Researcher: The target is carbon monoxide dehydrogenase subunit G, from Pseudomonadota.

Target sequence: MELSDEIRISAPKDVVYAALNNPEVLQKCIPGCEELIKHSDAELEAKVVLKVGPVKARFNGDVQLDTAGAPDQFSLTGKGNGGAAGHAKGGADVTLTADGDETILRYEAKAQIGGKLAQLGSRLIQSTAKKLAAKFFKSFADVMAEDGVA

Starting minibinder sequence: QYNFTAEETAEVQDALAELFGDEEFAYDDEEGTEEERQEYLRELQRRFRRLVRRLRRRGISPRVILLFRILLARILRAFFGLNDREIRRFLYN

This is the structural model for those sequences.
């Protein structure tokens, strides 16, 4: 599964970068996120409840960050364990570019899906991933608009 | 063993995505009761029948419908533990 997109965010790059690294913001924006713990500057852990195909499944996710290119770019790698439903692993590269008072966010993500979830087929998995990303960025844009006004 | 084209495979993938696309229609694999599981399966069967009828009206080939049934059978076995008799009854009843 591969997914990429380019998103215009109505906030300066340094504000966007800080928000993307804020566990409170991330927990609000990640669909189905029940718990998000930042163990260090480079390590996050999440508990997420998601519908994938016929089932509502619970995932435990571990994410490693590479922030050497902050605030212009960062990479993440991670894995998710949904128990009997299956598992996923993958990563993403994120680039932030200033455009006046706004930010252009571009990401490229790849993941491998295993277990029962893989039997649902690539089209359903891809559409689910697109919907989750869209929900995240809509919530993120809402948060950035509130913070920008305040 | 069937030799399906890329176009036929894509049509089946679209059908599967449509069948399972309702975000409010899910079974909780860890906390759901057997009664809830059976209710999910009954509603899934109704949705499957409606979708097959719609696909046929659109002129979708019998080969694509066959592949759709094959892939759904695998899902029924993997996620719901149905045996061959239960799967056949689901798909053709």
């Amino acid at each position: 599964m591969e997914l990429s997109d380019e998103i215009r965010i109505s906030a300066p790059k340094d504000v966007v970068y800080a928000a993307l690294n804020n566990p409170e913001v991330l927990q609000k924006c990640i669909p189905g996120c029940e718990e998000l713990i930042k163990h260090s500057d480079a390590e996050l852990e999440a508990k997420v409840v998601l519908k994938v195909g016929p089932v509502k499944a619970r995932f435990n996710g571990d994410v490693q960050l590479d922030t050497a290119g902050a605030p212009d770019q960062f990479s993440l790698t991670g894995k998710g364990n949904g128990g009997a439903a299956g598992h996923a692993k993958g990563g993403a590269d994120v680039t932030l570019t200033a455009d006046g008072d706004e930010t252009i966010l571009r990401y490229e993500a790849k993941a491998q899906i295993g277990g029962k979830l893989a039997q649902l087929g690539s089209r359903l998995i891809q559409s689910t991933a697109k919907k989750l990303a869209a929900k995240f960025f809509k919530s993120f844009a809402d948060v950035m608009a509130e913070d920008g006004v305040a | 063993q069937y030799n399906f084209t890329a176009e036929e495979t894509a049509e089946v993938q679209d059908a599967l995505a449509e069948l399972f696309g309702d975000e409010e229609f899910a079974y909780d694999d860890e906390e759901g009761t057997e009664e809830e599981r059976q209710e999910y399966l009954r509603e899934l069967q109704r949705r499957f029948r409606r979708l097959v009828r719609r696909l046929r009206r659109r002129g979708i080939s019998p080969r694509v419908i066959l592949l759709f049934r094959i892939l759904l059978a695998r899902i029924l076995r993997a996620f719901f533990g149905l045996n061959d008799r239960e799967i056949r009854r689901f798909l053709y009843n």

Modeller: All the structures and binding outcomes here are computed predictions rather than measurements.

Researcher: What happens with Asp29 to Leu, in a loop of the binder?

Modeller: It is predicted to bind better than the start and becomes the best design so far. Asp29 touches the target's Val55. Leucine keeps that contact, reaches target Ala85 and adds a backbone-to-backbone hydrogen bond with target Lys56, although binder Gln13 loses a hydrogen bond to the backbone of target Ser122. A nonpolar side chain probably suits valine and alanine neighbours better than a charged one.

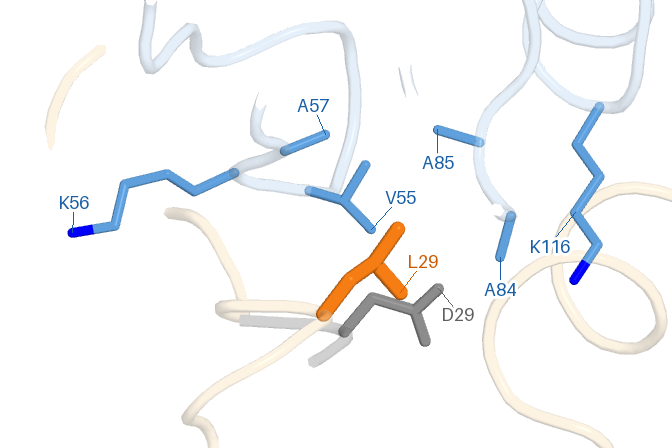
Binder Asp29 to Leu, with the old side chain in gray, the new one in orange and target residues, including Val55, Lys56 and Ala85, in blue. Dashes in these pictures mark polar contacts in a single prediction; the description keeps to bonds found in a majority of the models.

Researcher: From there, how does Leu29 to Trp fare?

Modeller: It ranks lower, so leucine stays. Tryptophan retains leucine's contacts and extends to the target's Ala84 and Lys116, while binder Ala26 loses touch with target Val55. The bulky ring may unsettle the loop even as it reaches more of the target.

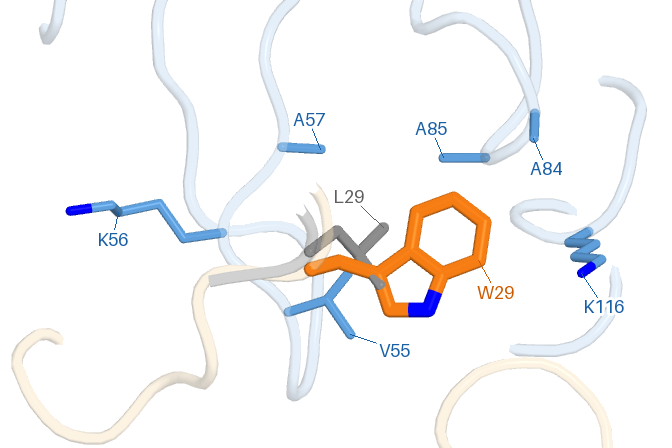
Binder Leu29 to Trp, beside target Val55, Lys56, Ala84, Ala85 and Lys116.

Researcher: What about Ile75 to Phe, in the binder's third helix?

Modeller: This variant is expected to be a weaker binder than the best design so far, and Ile75 remains. Isoleucine rests against the target's Leu120, and phenylalanine also meets its Pro54 and Leu124. Elsewhere, however, binder Glu30 loses its contact and salt bridge with target Arg58. Fitting the ring in may shift the binder at that pairing's expense.

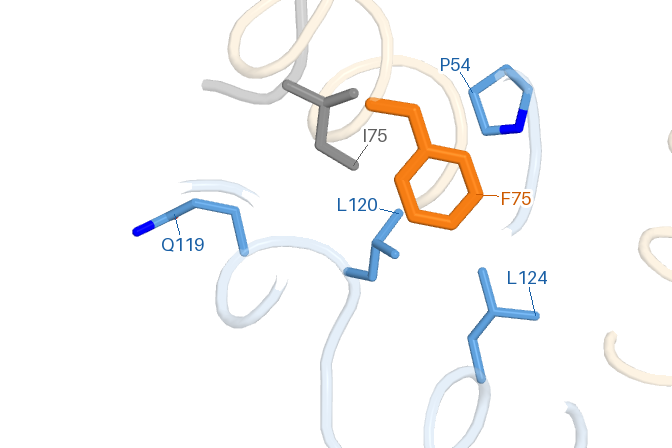
Binder Ile75 to Phe, with target Pro54, Gln119, Leu120 and Leu124.

Researcher: And Gln13 to Asp, in the binder's first helix?

Modeller: Predicted binding is about the same, and the mutation is not kept. Glutamine lies against the target's Gly121 and Arg123 and hydrogen bonds to that arginine's backbone. Aspartate still touches Arg123, but exchanges the hydrogen bond and the glycine contact for a salt bridge with it. The trade appears roughly even.

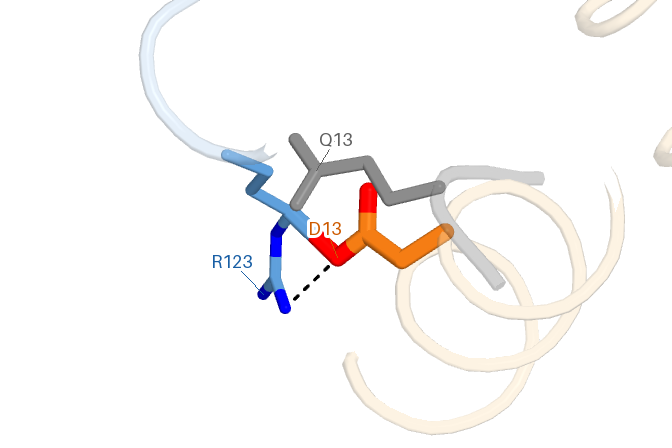
Binder Gln13 to Asp near target Arg123, with the old binder laid onto the new pose.

Researcher: Back in the binder's loop, what does Ala26 to Val do?

Modeller: It ranks about level with the best design so far, so alanine stays. Both side chains touch the target's Lys51, but valine meets target Lys56 in place of Val55. Binder Arg74 also gains a hydrogen bond to target Gln119. There seems to be room for valine, with no net benefit.

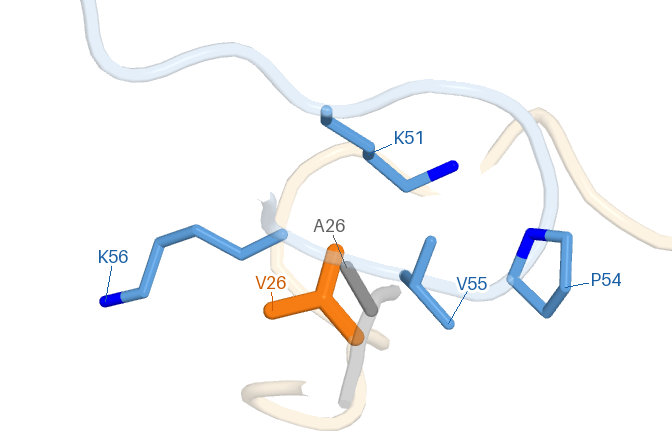
Binder Ala26 to Val, alongside target Lys51, Pro54, Val55 and Lys56.

Researcher: And Ala26 to Leu?

Modeller: By the model, that variant is less likely to bind, and it is set aside. Leucine keeps alanine's contacts with the target's Lys51 and Val55 and adds Lys56, so the contacts alone don't explain the drop. Perhaps this part of the loop accommodates short side chains more easily than a longer one.

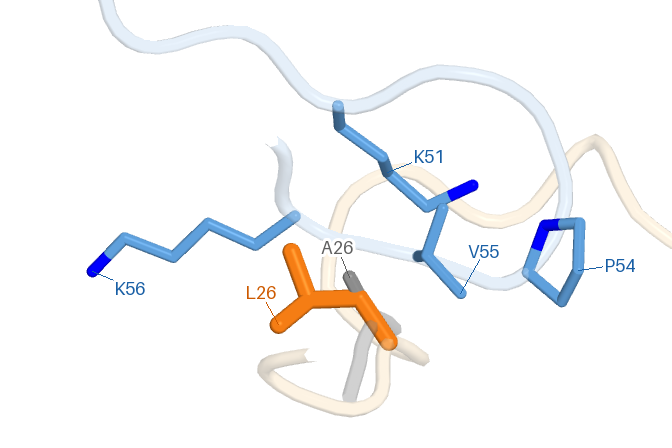
Binder Ala26 to Leu, alongside target Lys51, Pro54, Val55 and Lys56.

Researcher: How does Phe80 to Val, in the binder's third helix, compare?

Modeller: It is predicted to bind far worse, so Phe80 is retained. The ring sits against the target's Pro54, whereas valine makes no lasting contact with the target. A new contact between binder Leu29 and target Ala84 does not compensate. Aromatic rings pair well with proline, and valine is probably too short to fill that space.

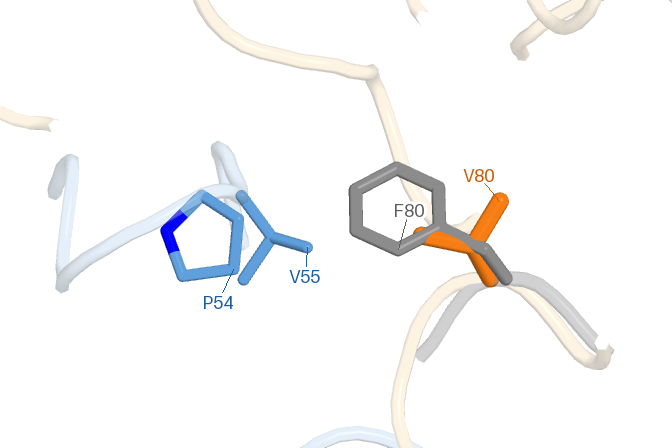
Binder Phe80 to Val, with target Pro54 and Val55.

Researcher: Next door in the binder, what comes of Phe79 to Asp?

Modeller: The mutation is predicted to diminish binding sharply and is dropped. Phenylalanine nestles among the target's Pro54, Val55, Ala85, Lys116, Leu117 and Leu120, and aspartate reaches only Val55 and Leu120. Target Val55 also gains contact with binder Phe80 and loses it with binder Ala26. The likely cost is both the missing ring and a charge placed in a mostly hydrophobic patch.

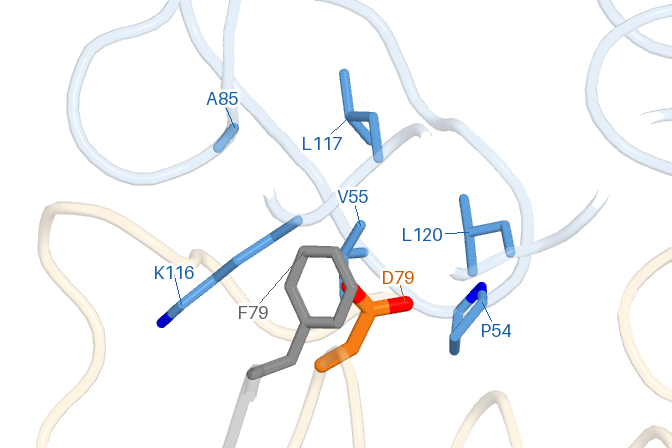
Binder Phe79 to Asp, amid target Pro54, Val55, Ala85, Lys116, Leu117 and Leu120.

Researcher: What about Phe79 to His?

Modeller: Histidine ranks lower than phenylalanine, which stays. It still touches the target's Val55 and Lys116 and adds a hydrogen bond to that lysine's backbone, but gives up Pro54, Ala85, Leu117 and Leu120. A smaller, more polar ring seems to be only a partial substitute.

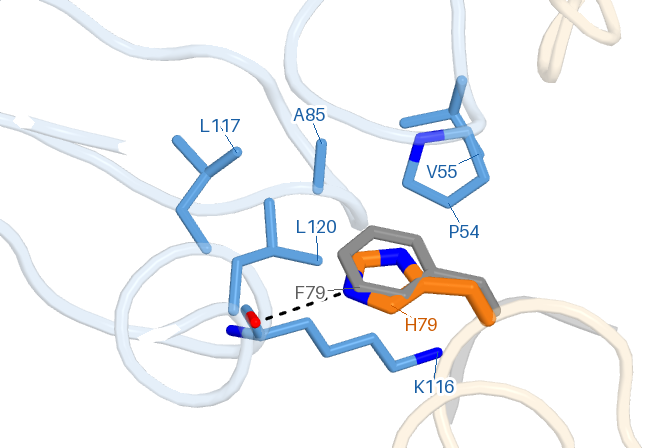
Binder Phe79 to His, amid target Pro54, Val55, Ala85, Lys116, Leu117 and Leu120.

Researcher: In the binder's first helix, what does Ala17 to Val do?

Modeller: It is predicted to boost binding, and Val17 joins Leu29 in the best design so far. Alanine only grazes the target's Leu124, while valine settles against both Leu124 and Arg123. Binder Gln13 also regains its hydrogen bond to the backbone of target Ser122. The extra methyl groups plausibly fill a gap beside the leucine and the arginine's hydrocarbon stem.

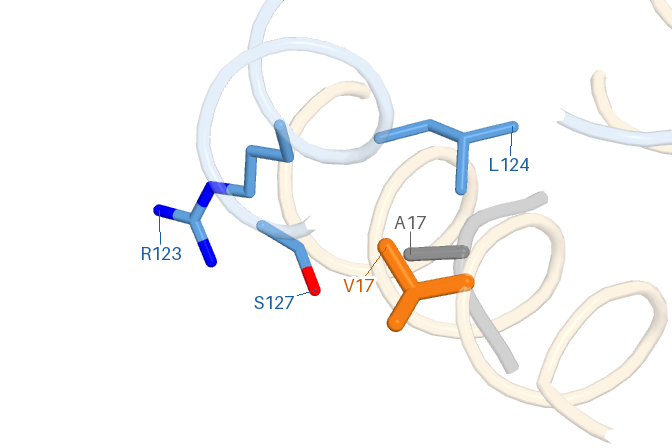
Binder Ala17 to Val, with target Arg123, Leu124 and Ser127.

Researcher: And Ala73 to Gly, in the binder's third helix?

Modeller: The ranking is essentially unchanged, and Ala73 remains. Neither residue has a consistent contact with the target. Glycine tends to loosen helices, but no such cost shows in this prediction.

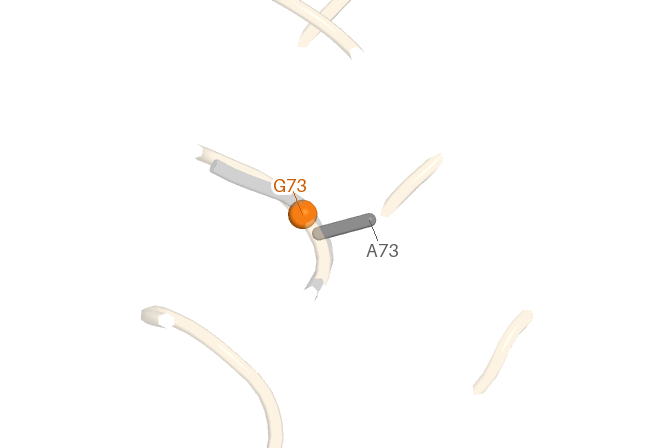
Binder Ala73 to Gly, with no target residue close enough to be drawn.

Researcher: How does the binder fare with Phe79 to Gln?

Modeller: It is expected to be a much weaker binder, so the mutation is not adopted. In the best design so far, the ring contacts the target's Pro54, Val55, Lys116, Leu117 and Leu120. Glutamine lies only against Pro54 and hydrogen bonds to the Lys116 backbone, while binder Gln13 loses its bond to target Ser122. Glutamine is neutral, which suggests that losing hydrophobic contact here is costly even without adding a charge.

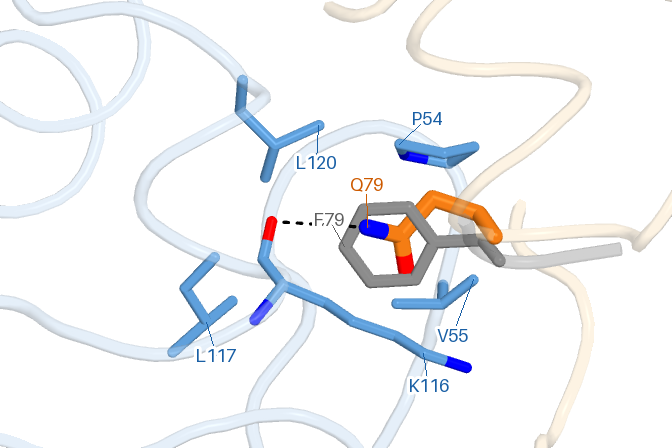
Binder Phe79 to Gln, among target Pro54, Val55, Lys116, Leu117 and Leu120.

Researcher: What is the effect of Glu23 to Asp, in the binder's loop?

Modeller: By the model, this variant is about as likely to bind, and Glu23 stays. Glutamate forms a salt bridge with the target's Lys135. Aspartate pairs with both Lys135 and Lys131, and the backbone of binder Gly21 gains a hydrogen bond to the latter. Such polar pairings compete with water, which may be why they add so little.

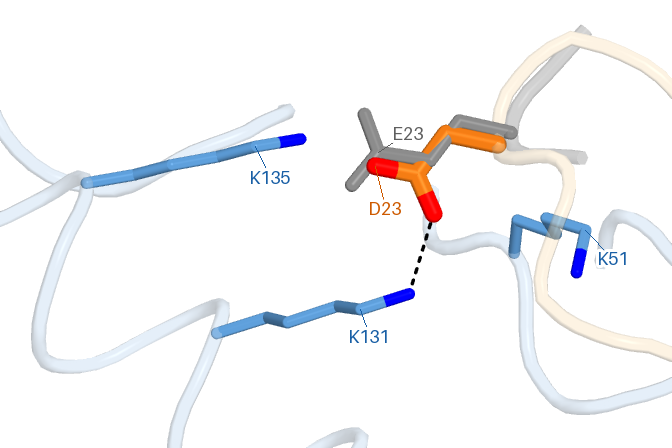
Binder Glu23 to Asp, near target Lys51, Lys131 and Lys135.

Researcher: And Val12 to Ala, in the binder's first helix?

Modeller: That ranks higher and is carried forward with Val17 and Leu29. Neither valine nor alanine here holds a contact with the target, so direct contacts don't explain the result. Elsewhere, binder Ile75 now meets target Pro54, and binder Ala78 meets target Gln119. The smaller side chain might let the binder's helices settle differently against the target.

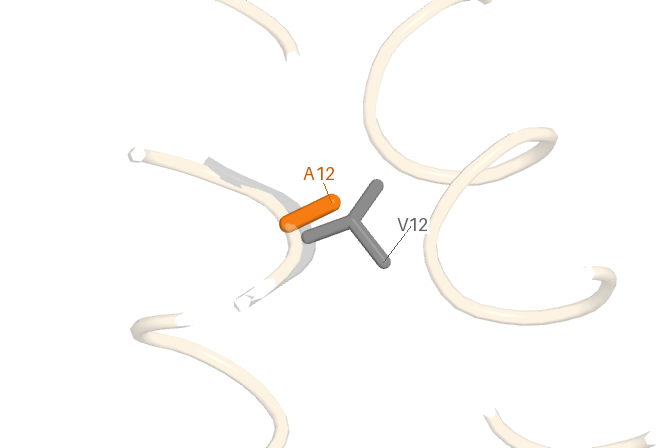
Binder Val12 to Ala, with no target residue near enough to appear.

Researcher: What does Phe79 to Arg do in that binder?

Modeller: It is predicted to bind worse, and phenylalanine stays. Arginine touches the target's Ala85 and Lys116 and hydrogen bonds to the Ala85 backbone, but loses the ring's contacts with Pro54, Val55, Leu117 and Leu120. The contacts just gained by binder Ile75 and Ala78 disappear, as does the close fit of binder Glu31 against target Arg58. Arginine's long stem may offer some nonpolar surface, but its charged tip seems ill suited to this patch.

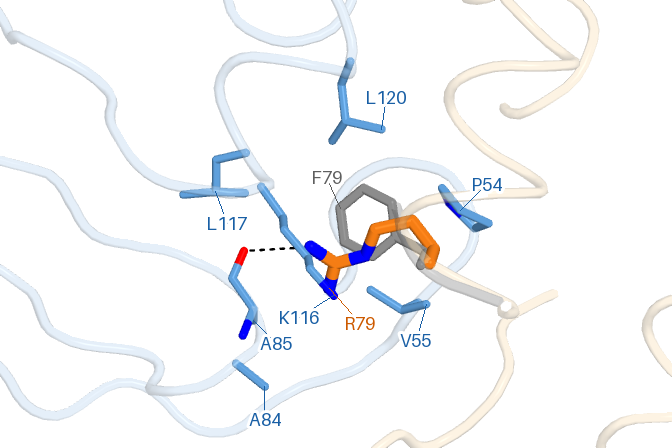
Binder Phe79 to Arg, with target residues including Pro54, Val55, Ala85, Lys116 and Leu120.

Researcher: Which design ranks highest overall?

Modeller: The variant combining Val12 to Ala, Ala17 to Val and Asp29 to Leu. It is predicted to bind far better than the start, and its interface is modelled with confidence.

Final sequence: QYNFTAEETAEAQDALVELFGDEEFAYDLEEGTEEERQEYLRELQRRFRRLVRRLRRRGISPRVILLFRILLARILRAFFGLNDREIRRFLYN

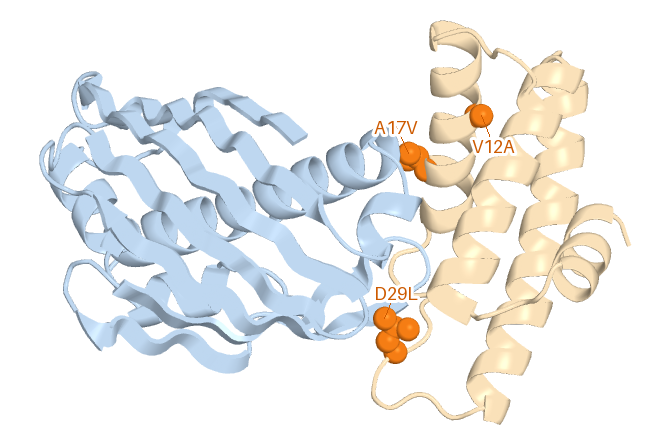
The whole final complex, with the target in pale blue, the binder in pale orange and the changed binder side chains, Ala12, Val17 and Leu29, as orange spheres.

Researcher: So what does this target want from a binder?

Modeller: The predictions favor a hydrophobic centre. Binder Phe79 covers the target's Pro54, Val55, Lys116, Leu117 and Leu120, with binder Phe80 and Ile75 also against Pro54. Around it, they favor moderately sized nonpolar side chains: binder Leu29 against target Val55 and Ala85, and binder Val17 against target Arg123 and Leu124. Alanine is preferred to valine at binder position 12, apparently indirectly.

Polar contacts complete the modelled interface. The backbone of binder Tyr27 and Leu29 hydrogen bonds to the target's backbone around Lys56, and acidic binder residues meet basic target ones: Asp14 with Arg123, Glu23 with Lys131 and Lys135, and Asp28, Glu30 and Glu31 with Arg58. Further salt bridges from binder positions 13 and 23 bring no clear predicted gain.

In the binder, the predictions argue against polar or charged replacements for Phe79, shrinking Phe80 to valine, and extra bulk such as leucine at 26, tryptophan at 29 or phenylalanine at 75. Those larger side chains touch more of the target yet rank lower, so fit appears to matter more than reach.